Q: How does a binder hold a surface where greasy side chains lie among charged ones? This site, on a bacterial ACT domain-containing protein, combines strands bearing aromatic, acidic and basic groups with a largely nonpolar loop. The binder is a nanobody, numbered sequentially along its chain.

Target: MLLTSSYNMYFYVFFKNNTTGMFSRILNQIERFGFKVKSIEDISAFADKDYVEIYIHVVEDIGIAKKVENKIKKIIDVIDCQFILKIK

Starting design: QVQLVESGGGLVQAGDSLRLACAASGITGEILAVGWFRQAPGKEREYIARIVVLVDRAYYADSVKGRYTISRDNAKNTAYLQMNSLKPEDTANYYCAALLRPRGGGETEKEVYWGQGTQVTVSS

This is the structural model for those sequences.
Amino acid sequence: MLLTSSYNMYFYVFFKNNTTGMFSRILNQIERFGFKVKSIEDISAFADKDYVEIYIHVVEDIGIAKKVENKIKKIIDVIDCQFILKIK
Amino acid sequence: QVQLVESGGGLVQAGDSLRLACAASGITGEILAVGWFRQAPGKEREYIARIVVLVDRAYYADSVKGRYTISRDNAKNTAYLQMNSLKPEDTANYYCAALLRPRGGGETEKEVYWGQGTQVTVSS
């Protein structure tokens, strides 16, 4: 039984969206390592002007999620990133 | 009906601490984030801090970083703002806000609910 059948999986990303291509850079890290993106939810209601908060819903194995999390955190203007498991 | 009620404001001296509370009632959906804002007379409302519920992580505006701490008590549907080392420039009306996804609503049916505010006055 795969862990993915009992959980929804997300990358939370908090970043400053002041340069072209921020979404592409973030999504590239996720997809490059084999995660399939299911959807993106914008939750930026409280963020300062020019800042974005999103949940990126994915459907892949979490075995390398920490590596991808760390790669996203290294992108310039990304403030925070966290991989999340939420029980269905 | 969703209601947010702030408490804990008052008059204090510079260097003092205060703890604000934001109690939520009438919640009929999912709380996605809780935040604190402030507004001084003649100024625009200023973001201070927020908790993103799913990640259970707090984020702060630079103006209060290191002095303020936001937290939540899930059992009481209450958020707190601990304010230390208060300065006269922290004088403002303080508001909490919650981002809610209503029961039965889709991802695009989120709304922000605001409290009525609690006054904090810091004397020099």

A: It has to cover the nonpolar patches without stranding the charges. All structures and binding effects here are model predictions, with no assay behind them.

The binder starts with Ala33, Phe37, Arg50, Ala97 and Val112 around the target's Phe46, while its CDR2 lies across the strands. Salt bridges join binder Glu30 to target Lys86, Arg50 to Glu53, Arg57 to Asp80, and both Arg101 and Lys110 to Glu41. This design is the initial reference, the running best on which each trial builds.

Q: What does L99K, in CDR3, do?

A: Computed binding goes down. The binder's Leu99 rests against Ile43 and Ala45 in the target's loop, whereas the lysine variant has no dependable placement. A charge probably sits poorly on that nonpolar patch.

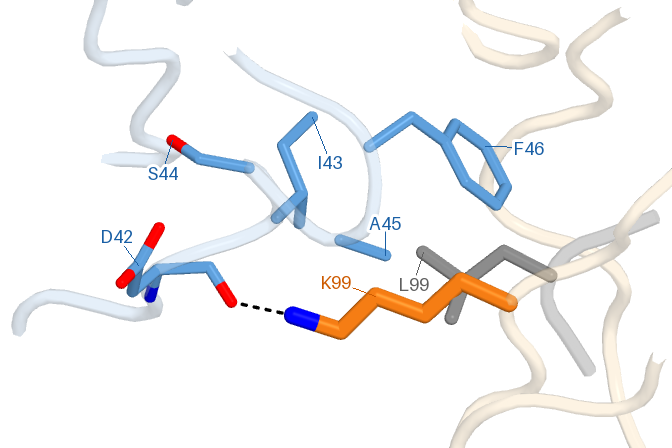
L99K beside target Ile43, Ala45 and Phe46, with the old side chain gray, the new one orange and target residues blue, as in all close-ups. In every panel, a dashed line is a polar contact in that particular model; the discussion ignores those that don't recur across predictions.

Q: What about A33Y, G35L and R50G together?

A: Computed binding goes down sharply, and the model cannot settle on a complex. In the reference, binder Ala33 lies against target Phe46 and Gly35 grazes it. Binder Arg50 covers target Phe14 and Phe46 while pairing with Glu53. Glycine can do neither job, and the larger neighbors may crowd the ring, but these effects cannot be separated.

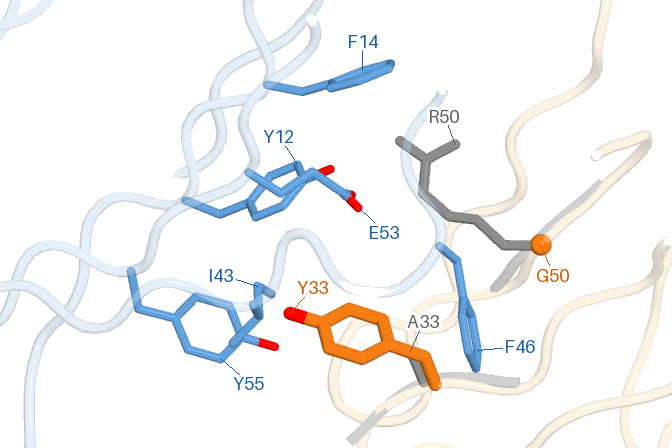
A33Y and R50G, overlaid on the reference pose, near target Phe14, Phe46 and Glu53.

Q: And G35I with R101S and E107G?

A: Again computed binding goes far down. The binder's Arg101 pairs with target Glu41, while its Glu107 sits against that same acid. Removing the like charge might be expected to help, but the salt bridge goes too, and isoleucine adds bulk near target Phe46. With no reliable structure, the cause stays open.

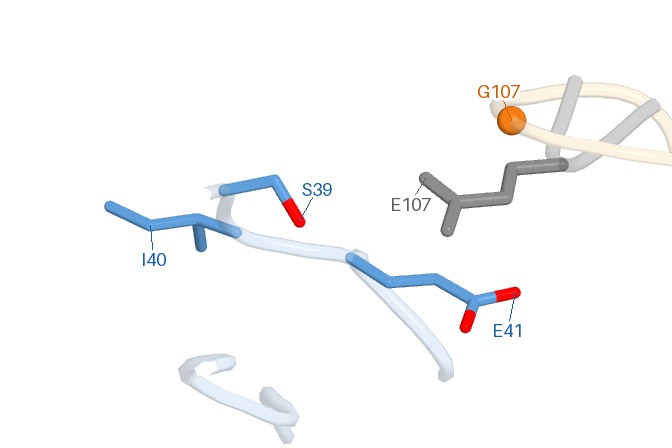
E107G, overlaid on the reference pose, near target Ile40 and Glu41.

Q: How does the combination of L32N, V34I and Y59P fare?

A: It sends computed binding steeply down, leaving the docking uncertain. Binder Leu32 and Val34 only brush the target, but Tyr59 in CDR2 lies on target Tyr12 and Phe14 and hydrogen-bonds to Asp80. Proline lacks both ring and hydroxyl and can distort a strand, making it a plausible but unproven cause.

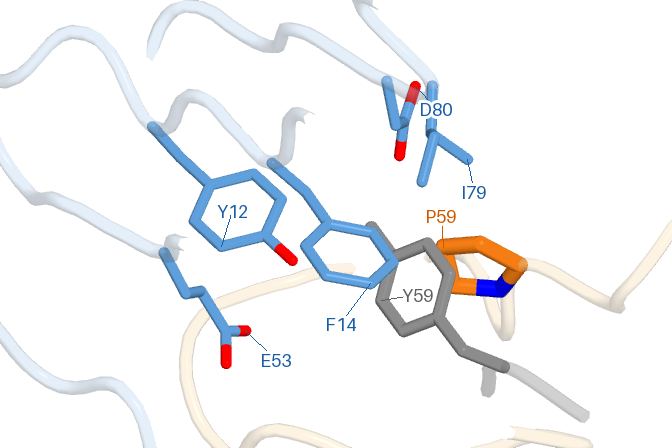
Y59P near target Tyr12, Phe14 and Asp80.

Q: Suppose the substitutions are V52R, E107R and V112W?

A: Computed binding goes down a long way, with no trustworthy pose. Binder Val52 fits against target Tyr12 and Tyr55, and Val112 against Phe46. Much larger side chains may overfill those spaces, masking any benefit from a positive charge near the target's Glu41.

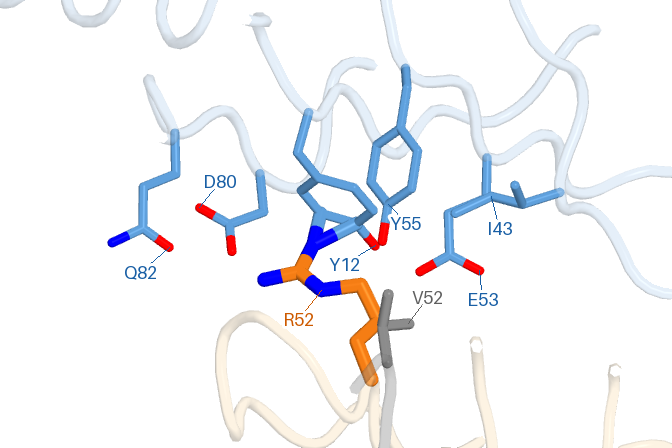
V52R near target Tyr12, Ile43 and Tyr55.

Q: What happens with A97Y alone?

A: This single substitution takes computed binding far down. The methyl of binder Ala97, at the base of CDR3, meets target Phe46 directly. The tyrosine variant finds no convincing fit, which suggests there is no room for a second ring there.

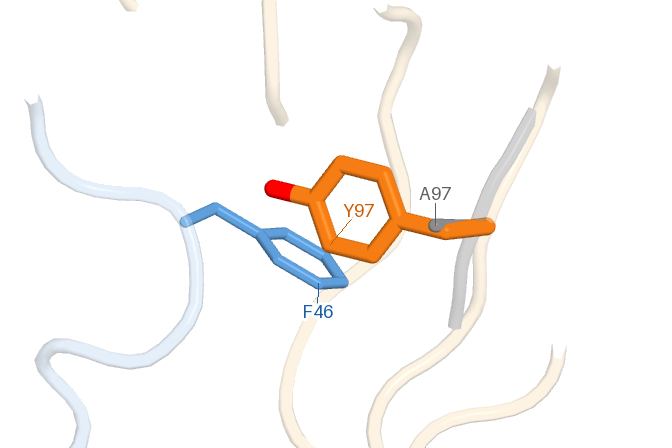
A97Y, overlaid on the reference pose, beside target Phe46.

Q: What comes of V34L with R57Y?

A: Computed binding goes down. Binder Leu34 only skims target Phe46, as valine does. Binder Tyr57 leans on target Tyr12 and Asp80, giving up arginine's salt bridge to Asp80 and hydrogen bond to Gln82. The binder's Tyr59 also loses its hold on Tyr12 and Asp80, though Val52 reaches target Ile43. The new packing seems a poor trade for the polar links, but Leu34 may contribute.

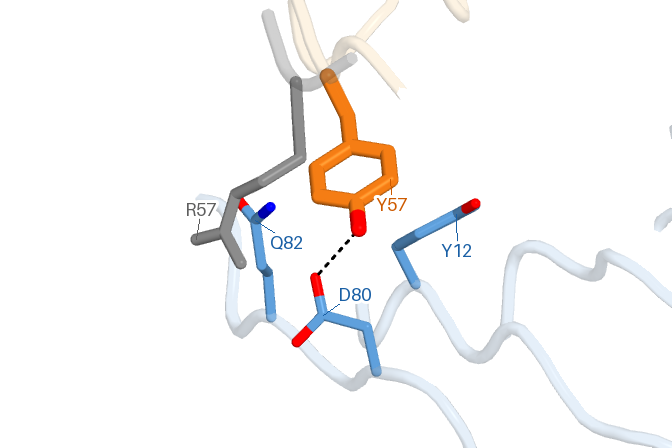
R57Y among target Tyr12, Asp80 and Gln82.

Q: How about R101H?

A: Down goes computed binding, and the binder's placement becomes doubtful. Histidine is shorter than arginine and mostly neutral, so it is unlikely to preserve binder Arg101's salt bridge with target Glu41. That may be part of the cost, though one substitution cannot show that the bridge is essential.

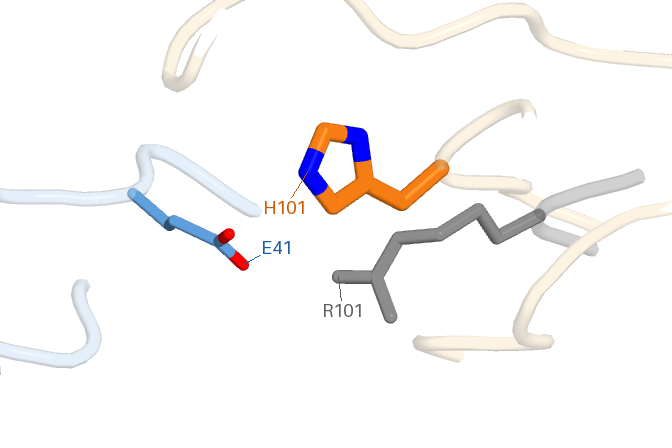
R101H beside target Glu41.

Q: What follows from L54F and Y59F?

A: Computed binding goes down heavily, without a credible complex. Binder Leu54 nestles among target Tyr10, Tyr55, Ile84 and Lys86, where a rigid ring may not fit. Binder Phe59 lacks the hydroxyl that bonds to target Asp80. Either change could be responsible.

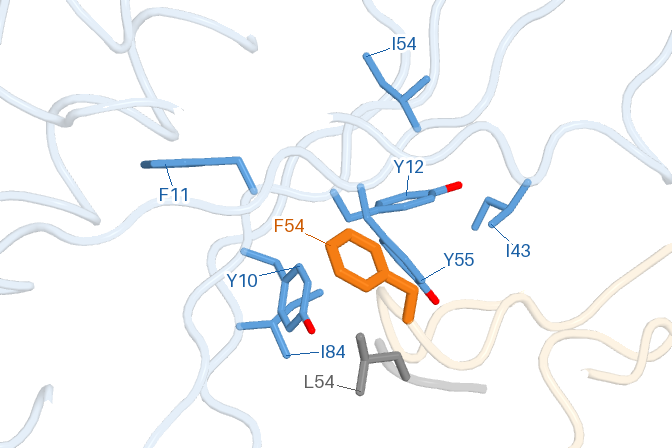
L54F, overlaid on the reference pose, near target Tyr10, Tyr55 and Ile84.

Q: And R57K paired with L99F?

A: The pair brings computed binding down, and no firm pose emerges. Lysine keeps binder Arg57's charge but lacks the broad guanidinium group that can engage target Asp80 and Gln82 together. Phenylalanine keeps binder Leu99's greasiness but presents a different shape to target Ile43 and Ala45. Neither is tested alone.

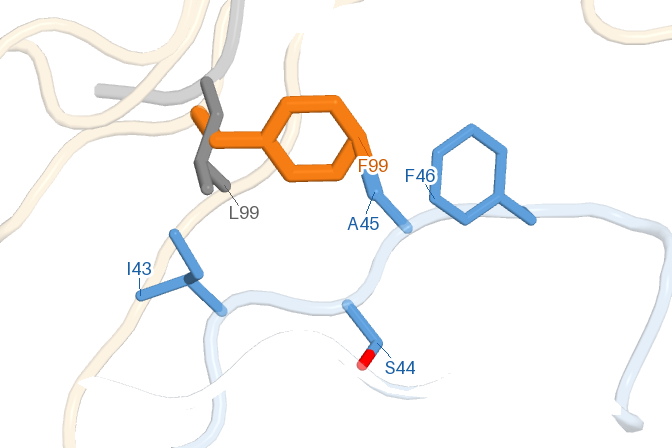
L99F near target Ile43, Ala45 and Phe46.

Q: What does A33W do in CDR1?

A: Computed binding goes down. Binder Trp33 hydrogen-bonds to the backbone of target Ile43 and lies against Ile43 and Ala45. However, alanine's contact with target Phe46 disappears, binder Phe37 and Ala97 lose that ring too, and Arg50 leaves target Phe14. The indole appears to gain its contacts by disturbing the pocket around Phe46.

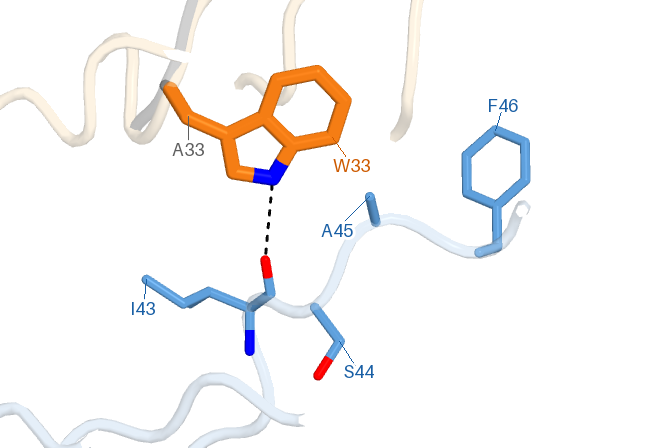
A33W against target Ile43, Ala45 and Phe46.

Q: And E30Y, in the same loop?

A: With this one, computed binding goes down. Binder Glu30 forms a salt bridge with target Lys86, while tyrosine makes no lasting contact. The charge pair apparently contributes something that an aromatic ring does not replace.

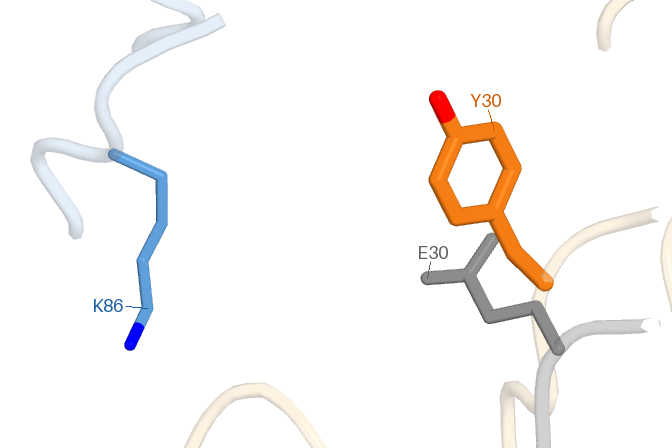
E30Y near target Lys86.

Q: What is the result of R101P with T108Q?

A: Computed binding goes up, and this becomes the reference. Binder Pro101 hardly reaches target Glu41, so that salt bridge is gone, and neither Thr108 nor Gln108 holds the target steadily. Elsewhere, binder Leu32 gains packing and a backbone hydrogen bond with target Tyr55, and Val52 meets Ile43. Binder Arg50 loses target Phe14, Arg57 loses its bond to Gln82, and Tyr59 stops packing on Tyr12.

These contacts do not clearly explain the gain. Proline might stiffen CDR3, an effect histidine would lack, but the credit could equally belong to Gln108.

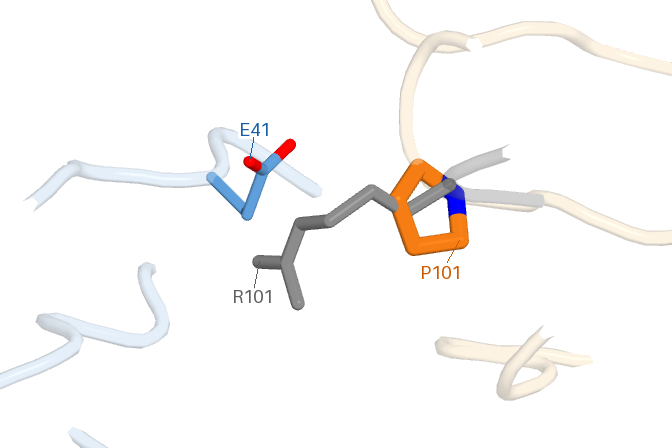
R101P near target Glu41, with the earlier binder overlaid on the new pose.

Q: On that background, what do G35K and Y59Q do?

A: They drive computed binding far down, and the binding mode is unresolved. In this reference, binder Tyr59 hydrogen-bonds to target Tyr12 and rests on Phe14, and glutamine has no ring to offer. Lysine also puts bulk and charge where binder Gly35 just grazes target Phe46. Both could hurt.

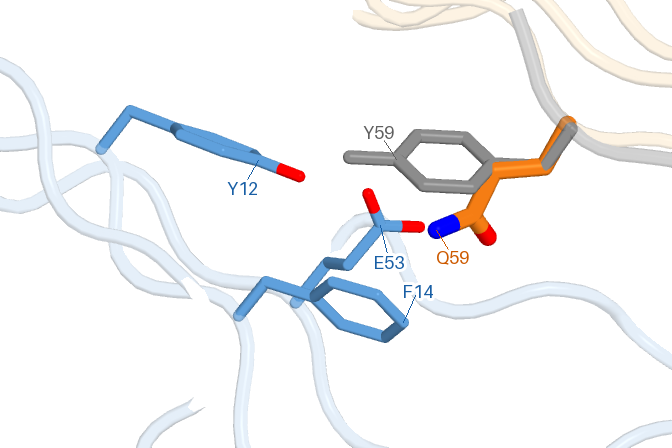
Y59Q near target Tyr12, Phe14 and Glu53.

Q: What about L99Y?

A: Computed binding goes up, making this the new reference. Binder Leu99 by now contacts target Ile43 and Phe46. Tyrosine keeps both, and also lies against Glu41 and hydrogen-bonds to it. Binder Ala33 picks up Ile43 as Leu32 lets it go.

A ring with a polar tip seems suited to this border between greasy and acidic groups. Lysine lacks the ring and phenylalanine the hydroxyl, although both come from an earlier background, and phenylalanine with a second substitution.

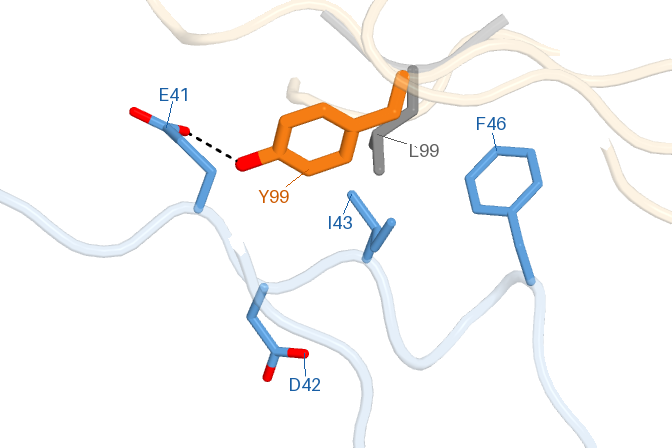
L99Y among target Glu41, Ile43 and Phe46.

Q: And A33Q, V55P and P101R together?

A: Computed binding goes up, and all three carry into the reference. Binder Gln33 hydrogen-bonds to target Glu53 and the backbone of Ile43 while keeping contact with Phe46. Being slimmer and more flexible than tryptophan or tyrosine, it may reach those partners without crowding the pocket.

Binder Pro55 covers target Tyr12, Gln82 and Ile84 as valine does, and Arg101 restores the salt bridge to Glu41. Binder Arg57 and Tyr59 regain their bonds to target Gln82 and Asp80, respectively, while Leu32 trades Glu41 and Tyr55 for Ile43. No single substitution can be given the credit.

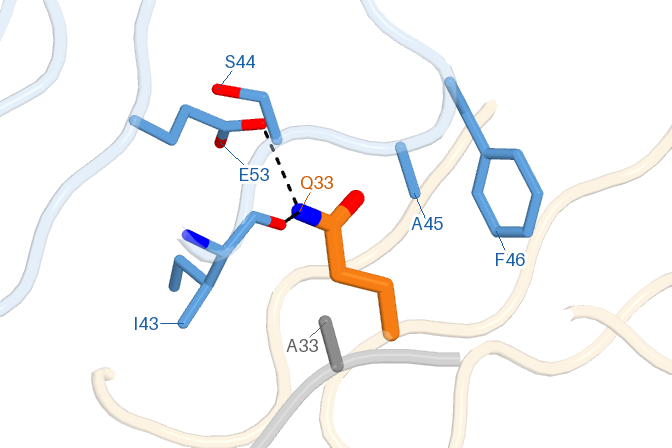
A33Q near target Ile43, Phe46 and Glu53.

Q: Which design is best overall?

A: This last one, which carries A33Q, V55P, L99Y and T108Q, with binder position 101 back at arginine. Its computed binding is far above the starting design's, and its interface is predicted with confidence.

Final design: QVQLVESGGGLVQAGDSLRLACAASGITGEILQVGWFRQAPGKEREYIARIVVLPDRAYYADSVKGRYTISRDNAKNTAYLQMNSLKPEDTANYYCAAYLRPRGGGEQEKEVYWGQGTQVTVSS

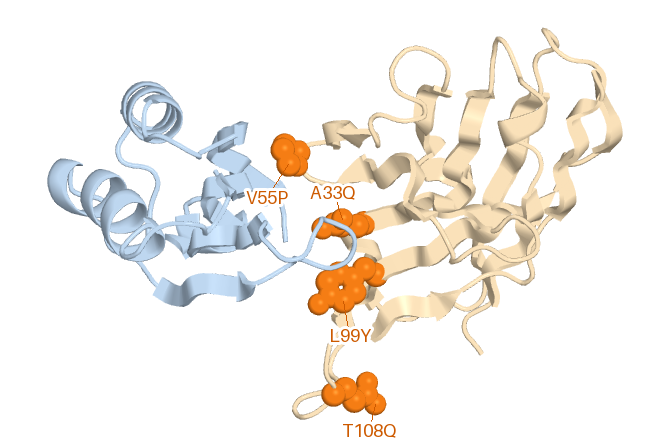
The whole final complex, with the target pale blue, the binder pale orange and side chains that differ from the start as orange spheres.

Q: So what does this target want from a binder?

A: The predictions favor a close-fitting pocket for target Phe46, lined by binder Gln33, Phe37, Arg50, Ala97, Tyr99 and Val112. Position 97 does best small, and 33 suits a slender hydrogen-bonding side chain. Tyrosine suits 99, though its bond to target Glu41 does not persist in the final design, where it covers Ile43, Ala45 and Phe46.

Across the target's strands, they favor compact nonpolar side chains at binder 52, 54 and 55, with Tyr59 supplying a ring and a hydroxyl. Around these, opposite charges pair up: binder Glu30 with target Lys86, Arg50 with Glu53, Arg57 with Asp80, and Lys110 and Arg101 with Glu41, although Arg101 is dispensable in one improved design.

They disfavor bulky rings at binder 33 and 97, lysine at 99, histidine at 101 and tyrosine in place of the acid at 30. Enlarging Gly35 or replacing Tyr59 also looks risky, though that evidence comes only from combined substitutions.